# Reading a minibinder interface on nucleoside 2-deoxyribosyltransferase

The binder covers a largely helical surface of a bacterial nucleoside 2-deoxyribosyltransferase, where nonpolar side chains are bordered by loops and charged residues. The starting design has 85 residues and three helices.

Target: MKSIKPPQKVDFAKARNTLFLAGAIDNGAADPWQKQIEEALADRDVTILNPRRDDWDPTWEASTNNKSFVEQVNWELDGMENAETILFYFPANSKAPITLLELGLYGTPQKGVIFCPDAFWRSGNVQIVAKRRGVPLYKDHNEFVEAIIGLFPAAP

Starting binder: GLYQFLESANLSEEDREFIEMYFEFKYRARMMIEYLEQNGSGLSEESLANIIAMLEEEEEEMYEEFQAILEANGLTEADVYAYFN

Predicted starting complex, target first:
């Protein structure tokens, strides 16, 4: 497993078995879901595009006047456009309006796989979109993780 | 900016998290629309218009909740934007 984070550029012509992690980025939670996914895939042959920075600055502003924010968002859009697989992570008892829109743009049966428990804010909308488009959806976290592991071969 | 406002405002954890989400949504939605307009989306014009309309509706709903949070805490938008100079 290889993890690539912004602002590191990805050479999509050379990268194989690419996976983009779409979902809300927390404010330094001790055990973020992105880290849990990376740990679950540690022995798989996968290049993970992880938008959650290690050097996250709590004074960072989400604004178009912030060059780091602009760089982050463009990195994420390029990653989703070019990655072979996108997982869409919808935590229970949360709101994730940006992740919903990313699902609308990039959620296809060729690229998408969804974790969305019934307790997610807009779970009904996600379920309908997944069904209409044929995108795999998992309500159980363990089943979701097992499905993601199964998408990638063992590391050499 | 927003961080300084949030440090000064003594909001509940839930209210702080909502305001952070609202501001992030606002800026990301704008950038997403600009990216699609510049690079093409592979979507029909109708599909893209529907996504833009959904973004605008969601932002409006979040804005109403943002205003309610400020009012409940005796704050105004001017108090927030004073930190954005």

All structures and outcomes here reflect a model's predictions, not laboratory measurements.

Each mutant is made from the reference, the best binder so far, and compared with it. Its mutations carry forward only if it becomes the new reference.

## Mutant 1

Problem: What follows from Leu55 to Ile and Glu58 to Met, in helix 3?

Solution: The mutant ranks higher and becomes the reference. Ile55 keeps leucine's contact with target Leu101. Position 58 trades contact with target Trp121 and a salt bridge to target Arg122 for packing against target Pro97 and Leu100, a nonpolar patch that plausibly suits methionine.

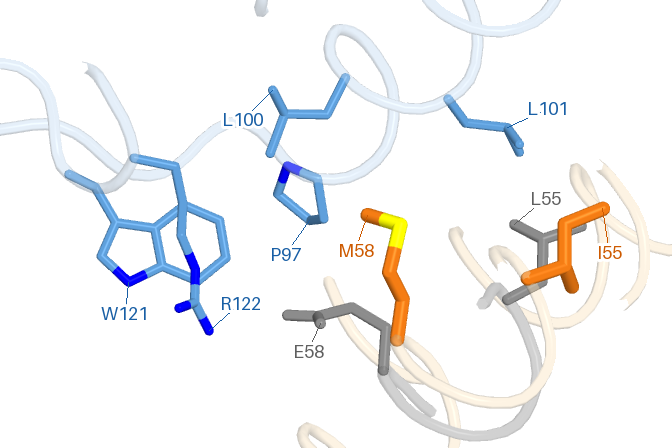
Glu58 to Met and Leu55 to Ile near target Pro97, Leu100, Leu101 and Arg122, with old side chains gray, new ones orange and target residues blue. Each close-up shows one of several predicted models, with close polar atoms joined by dashes; only those that persist from model to model count as bonds in the text.

## Mutant 2

Problem: How do Tyr3 to Lys, Phe23 to Met and Phe25 to Arg fare?

Solution: They rank far lower, and the model cannot place the binder confidently. Phe25 lay against target Pro97, Ile98 and Leu101, so a charge there is a likely culprit. Tyr3's packing on target Pro58 and Thr59 may also be missed.

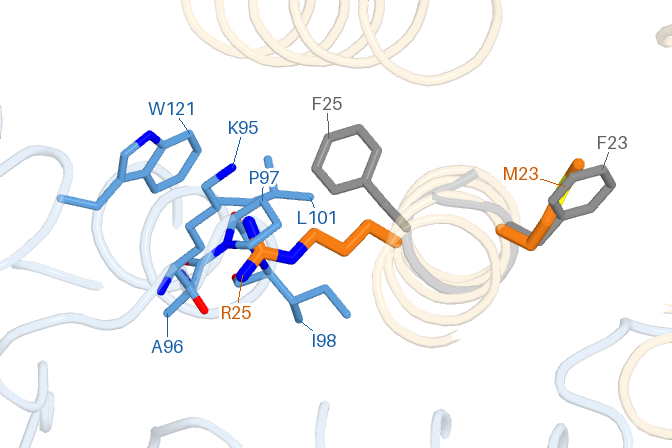
Phe25 to Arg and Phe23 to Met, overlaid on the reference pose, with target Pro97, Ile98 and Leu101.

## Mutant 3

Problem: What do Leu2 to Val and Tyr3 to Ser do in helix 1?

Solution: The ranking is essentially unchanged, so the reference stays. Val2, like leucine, only grazes target Glu61. Ser3 contacts that glutamate instead of target Pro58 and Thr59, suggesting that the ring is dispensable.

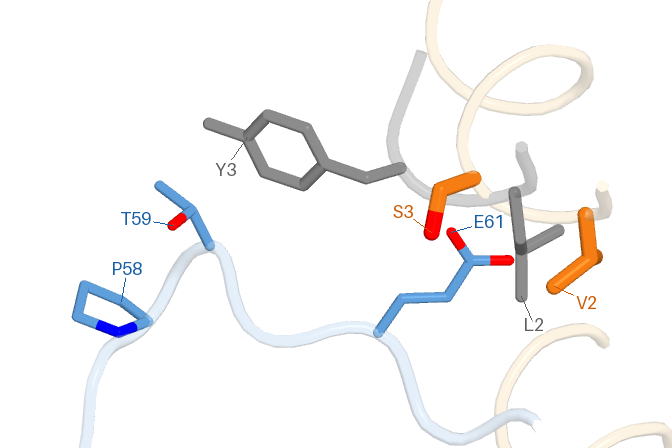
Tyr3 to Ser and Leu2 to Val beside target Pro58, Thr59 and Glu61.

## Mutant 4

Problem: What about Tyr35 to Phe, Glu61 to Ala and Phe84 to Leu?

Solution: These are expected to hurt. Without a hydroxyl, Phe35 loses the hydrogen bond to target Asp78, while binder Ala61 cannot form the salt bridge to target Arg122. Either loss could matter; position 84 has no stable contact before or after.

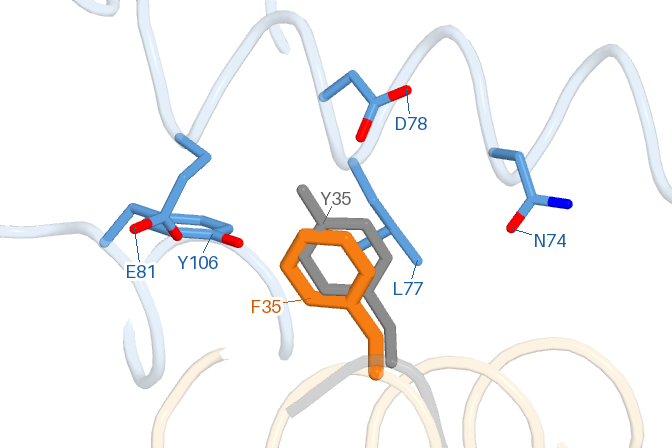
Tyr35 to Phe near target Leu77, Asp78 and Glu81.

## Mutant 5

Problem: Where do Phe25 to Leu and Arg28 to Gln, in helix 2, rank?

Solution: They rank much lower, with no reliable placement. Arg28 packed against target Phe69, Val73 and Ile98 and paired with target Glu76. Glutamine is shorter and neutral, and leucine lacks Phe25's broad ring, so both may contribute.

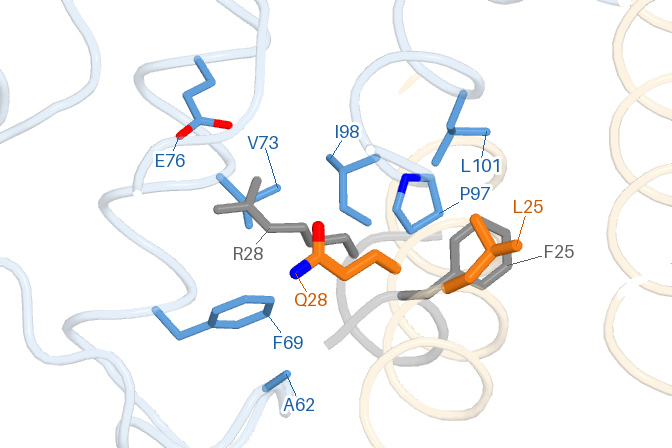
Arg28 to Gln and Phe25 to Leu with target Phe69, Glu76, Pro97 and Ile98.

## Mutant 6

Problem: How do Glu24 to Ala and Ala29 to Val compare?

Solution: The pair ranks lower. Glu24 rested against target Ala62 and Ile98, whereas alanine only brushes target Ala62 and Phe69. Position 29 stays marginal to target Leu101. Lost packing may outweigh the salt bridges gained elsewhere.

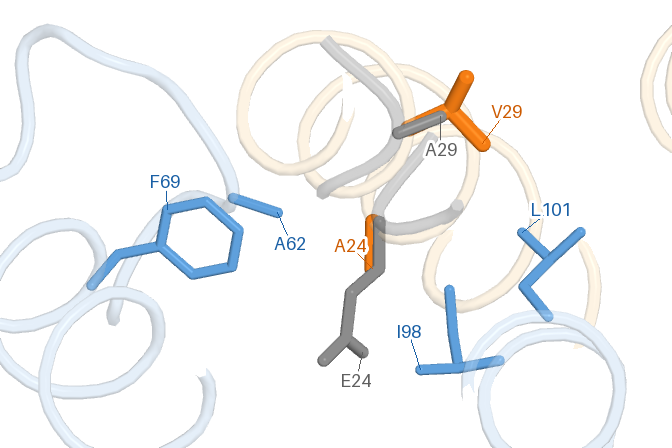
Glu24 to Ala and Ala29 to Val near target Ala62, Ile98 and Leu101.

## Mutant 7

Problem: What comes of Leu2 to Val, Glu20 to Phe, Tyr27 to Glu and Ala29 to Ser?

Solution: The set is expected to help and becomes the reference. Val2 gains a backbone hydrogen bond to target Glu61, and Phe20 lightly touches target Trp60 and Ala62. Glu27 preserves tyrosine's packing on target Ala62, Ser63 and Phe69, while Ser29 stays peripheral. No single mutation can take the credit.

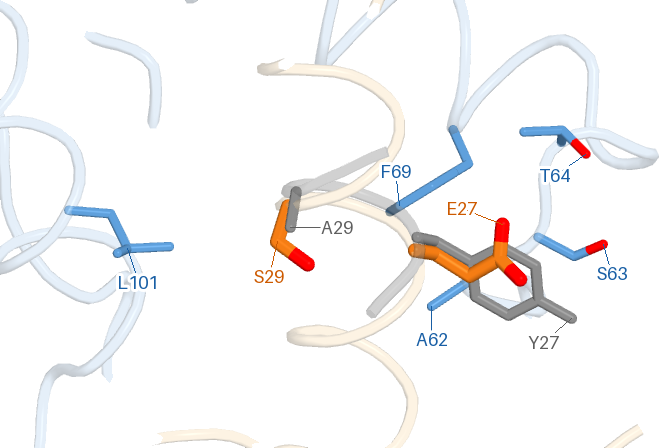
Tyr27 to Glu and Ala29 to Ser with target Ala62, Ser63, Phe69 and Leu101.

## Mutant 8

Problem: How do Tyr3 to Gln, Phe23 to Lys, Arg28 to Lys and Ser29 to Ala perform?

Solution: This mutant ranks lower. Lys28 retains arginine's packing and salt bridge, and positions 23 and 29 remain marginal. Gln3 keeps target Thr59 but loses its packing and backbone hydrogen bond with target Glu61, a possible cause.

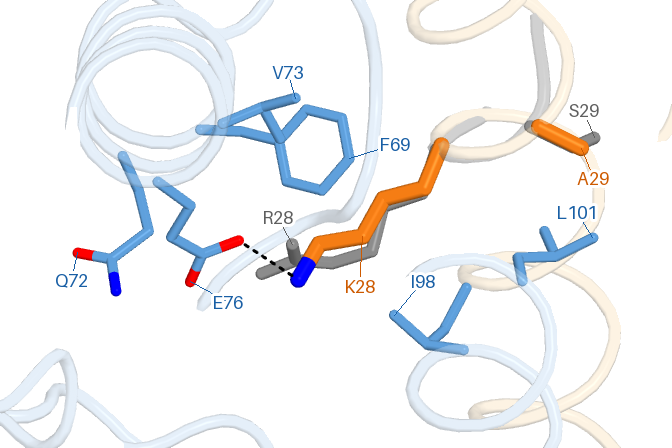
Arg28 to Lys and Ser29 to Ala with target Phe69, Val73, Glu76 and Leu101.

## Mutant 9

Problem: What is the effect of Val2 to Lys and Met32 to Tyr?

Solution: They are expected to hurt. Tyr32 keeps methionine's contacts with target Leu77, Leu101 and Leu105 and adds a hydrogen bond to target Glu102. However, binder residues 1 to 3 exchange their backbone bonds to target Glu61 for bonds to target Trp60 and Ala62, perhaps a poorer arrangement.

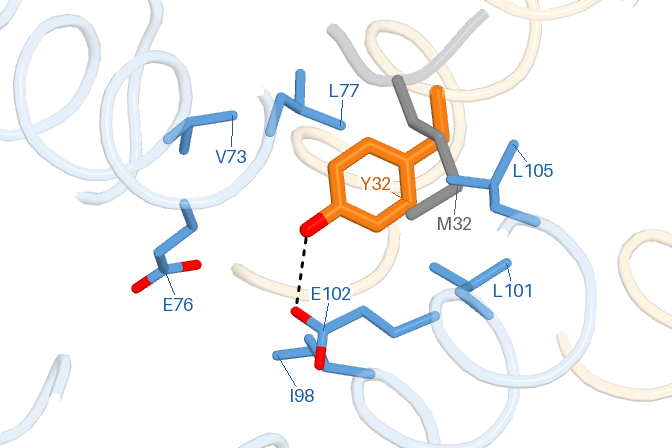
Met32 to Tyr among target Leu77, Leu101, Glu102 and Leu105.

## Mutant 10

Problem: Where do Gln4 to Arg and Met21 to Phe leave the design?

Solution: It ranks far lower. Arg4 gains a backbone hydrogen bond to target Glu61, but Phe21 abandons methionine's packing on target Lys95 and Pro97 and merely skims target Asp26. A rigid ring may fit poorly where a flexible chain lay.

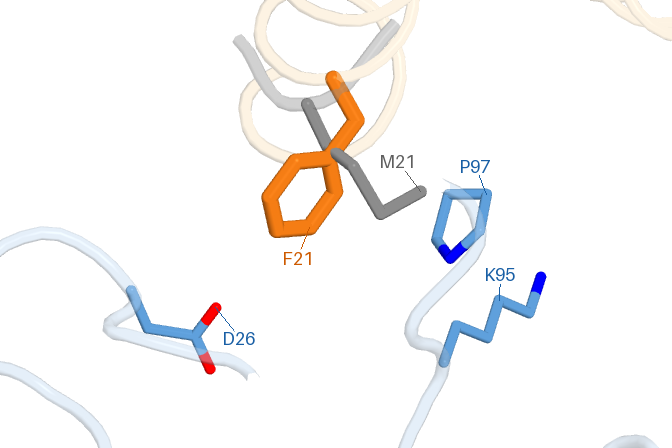
Met21 to Phe near target Asp26, Lys95 and Pro97.

## Mutant 11

Problem: How do Arg28 to Leu and Met62 to Leu fare?

Solution: They are expected to hurt badly. Leu28 keeps the nonpolar contacts but loses the salt bridge to target Glu76, plausibly leaving that charge unpartnered. Leu62 adds target Trp121 to its contact with target Pro97, while binder Val2 and Tyr3 lose backbone bonds to target Glu61.

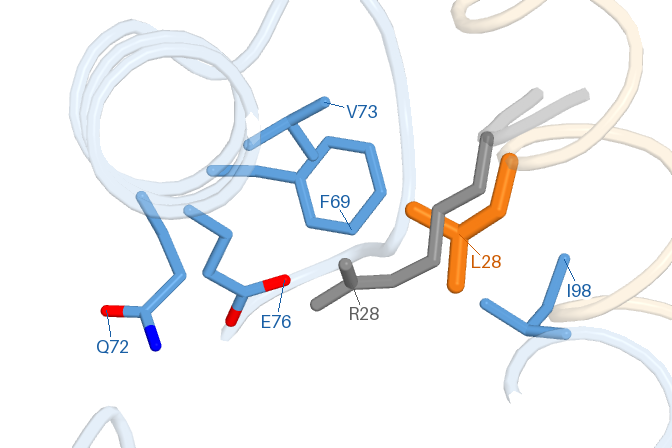
Arg28 to Leu with target Phe69, Val73, Glu76 and Ile98.

## Mutant 12

Problem: What happens with Met21 to Glu and Met58 to Glu?

Solution: The mutant ranks far lower, and its placement is uncertain. Both methionines packed against target Pro97, where two carboxylates are probably unwelcome. The starting design accommodated Glu58, which casts suspicion on Glu21 or the combination.

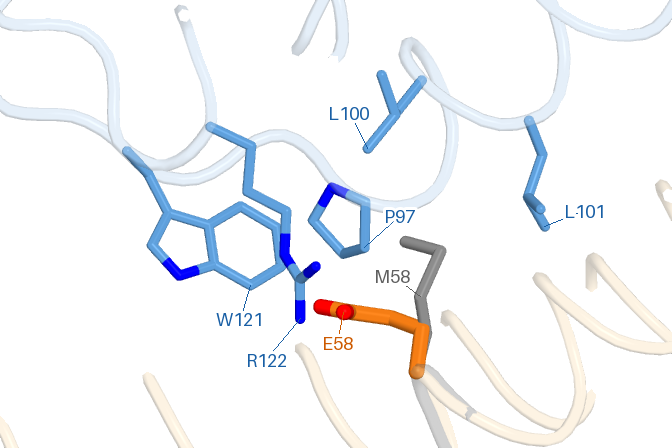
Met58 to Glu, overlaid on the reference pose, with target Pro97, Leu100 and Arg122.

## Mutant 13

Problem: What do Gly1 to Lys and Glu61 to Asp do?

Solution: Together they rank lower. Binder Asp61 keeps the salt bridge to target Arg122. Lys1 rests against target Glu61, but the backbone bonds from positions 1 and 2 to that residue disappear, which may explain the drop.

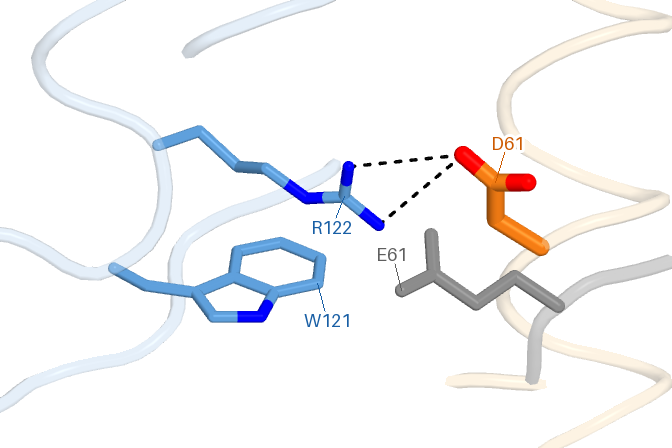
Binder Glu61 to Asp beside target Trp121 and Arg122.

## Mutant 14

Problem: How do Tyr3 to Ser, Tyr35 to His and Ser47 to Glu compare?

Solution: They rank higher, giving a new reference. Ser3 retains tyrosine's contacts and adds a hydrogen bond to the backbone of target Trp60, against which binder Phe20 now packs. His35 stays on target Leu77 and switches its hydrogen bond from target Asp78 to Glu81. Position 47, previously without a stable partner, forms a salt bridge with target Arg133. Any of these could contribute.

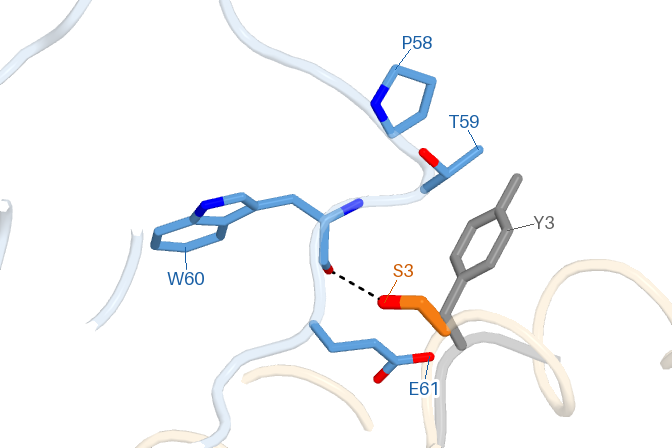
Tyr3 to Ser beside target Thr59, Trp60 and Glu61.

## Mutant 15

Problem: What follows from Glu27 to Asp and Met58 to Leu?

Solution: A much lower rank follows. Asp27 loses target Ala62. Leu58 retains target Arg122 but loses target Pro97, Leu100 and Trp121. Both replacements are shorter, so reach may matter as much as chemical class.

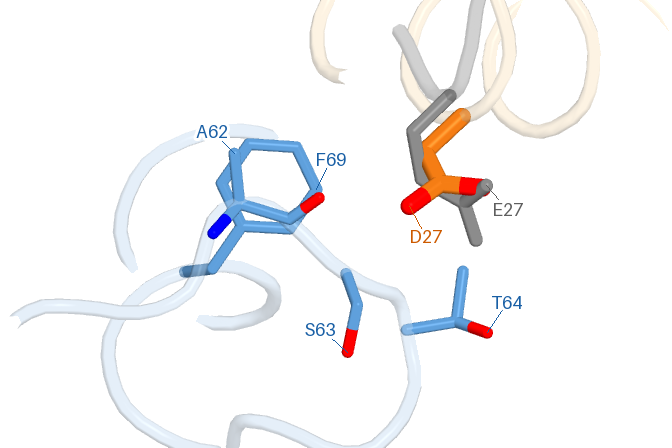
Glu27 to Asp with target Ala62, Ser63 and Phe69.

## Mutant 16

Problem: What about Val2 to Ile, Phe20 to Ala and Glu46 to Leu?

Solution: These are expected to hurt. Ile2 preserves the backbone bond, and position 46 has no stable contact either way. Ala20 gives up phenylalanine's packing on target Trp60, the likeliest cause.

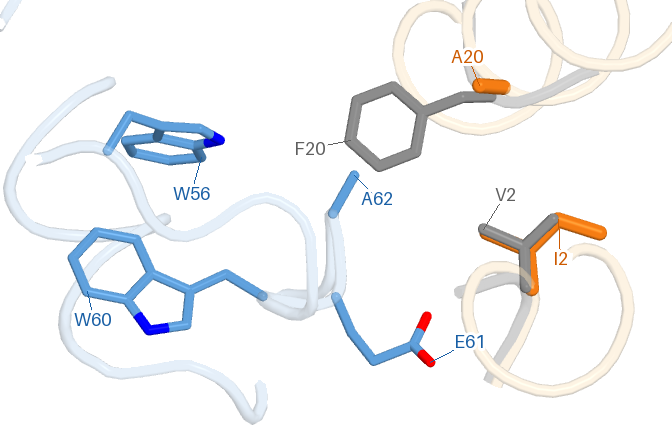
Val2 to Ile and Phe20 to Ala near target Trp60 and Glu61.

## Mutant 17

Problem: Where do Ile51 to Val and Glu57 to Asp, in helix 3, rank?

Solution: The mutant ranks higher and becomes the reference. Val51 still packs against target Gly104 and Leu105, and Asp57 still pairs with target Arg122. Elsewhere, binder Phe25 gains contact with target Leu101 and binder Glu46 bridges to target Arg132. Shorter side chains may let the helices settle differently.

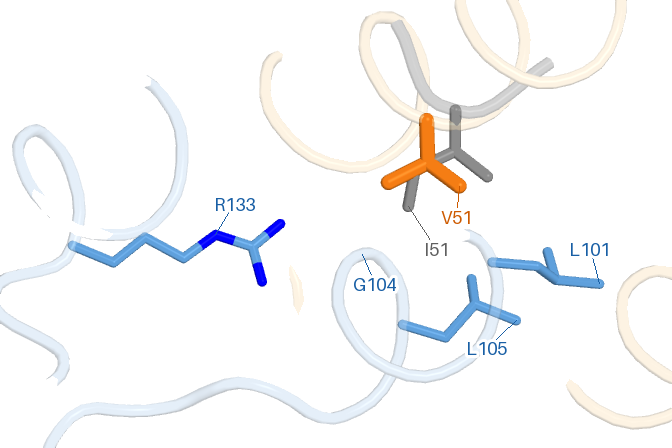
Ile51 to Val near target Gly104, Leu105 and Arg133.

## Mutant 18

Problem: How do Gln4 to Phe and Phe25 to Ile perform?

Solution: They rank far lower. Phe4 keeps the backbone bond to target Glu61, and Ile25 still touches target Pro97, Ile98 and Leu101. Binder Glu47 loses its salt bridge to target Arg133, but the contacts do not readily explain so large a drop.

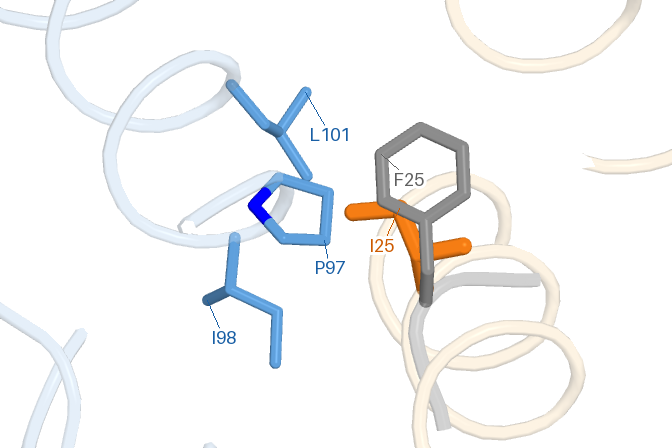
Phe25 to Ile against target Pro97, Ile98 and Leu101.

## The resulting design

Mutant 17 is the best overall, ranking far above the start with a confidently predicted interface.

Final binder: GVSQFLESANLSEEDREFIFMYFEFKERSRMMIEHLEQNGSGLSEEELANVIAMIEDMEEEMYEEFQAILEANGLTEADVYAYFN

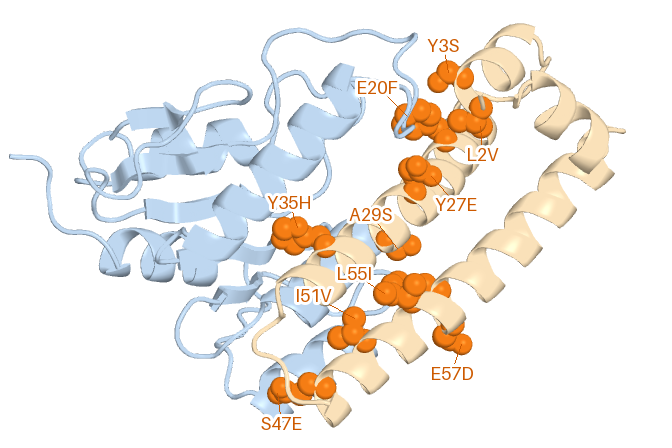
The final complex, with the target pale blue, the binder pale orange and side chains that differ from the start as orange spheres.

## What the target asks of a binder

The predictions favor a nonpolar center, with binder Met21, Phe25 and Met58 around target Pro97, and binder Met31 and Met32 extending across target Phe69, Val73 and Leu105. Binder Arg28 supplies both a long packing chain and a positive partner for target Glu76.

At the edges, they favor acidic binder residues 46, 47, 57 and 61 facing target Arg132, Arg133 and Arg122, and a hydrogen-bonding ring at binder position 35. Along the target's Trp60 loop, they favor binder Phe20, the reach of binder Glu24 and Glu27, and an N-terminus whose backbone bonds to target Glu61.

The changes to avoid are replacing binder Met21, Phe25 or Arg28, putting charge against the Pro97 patch, and shortening binder residues 27 and 58. Because every mutant combines mutations, these preferences remain inferences.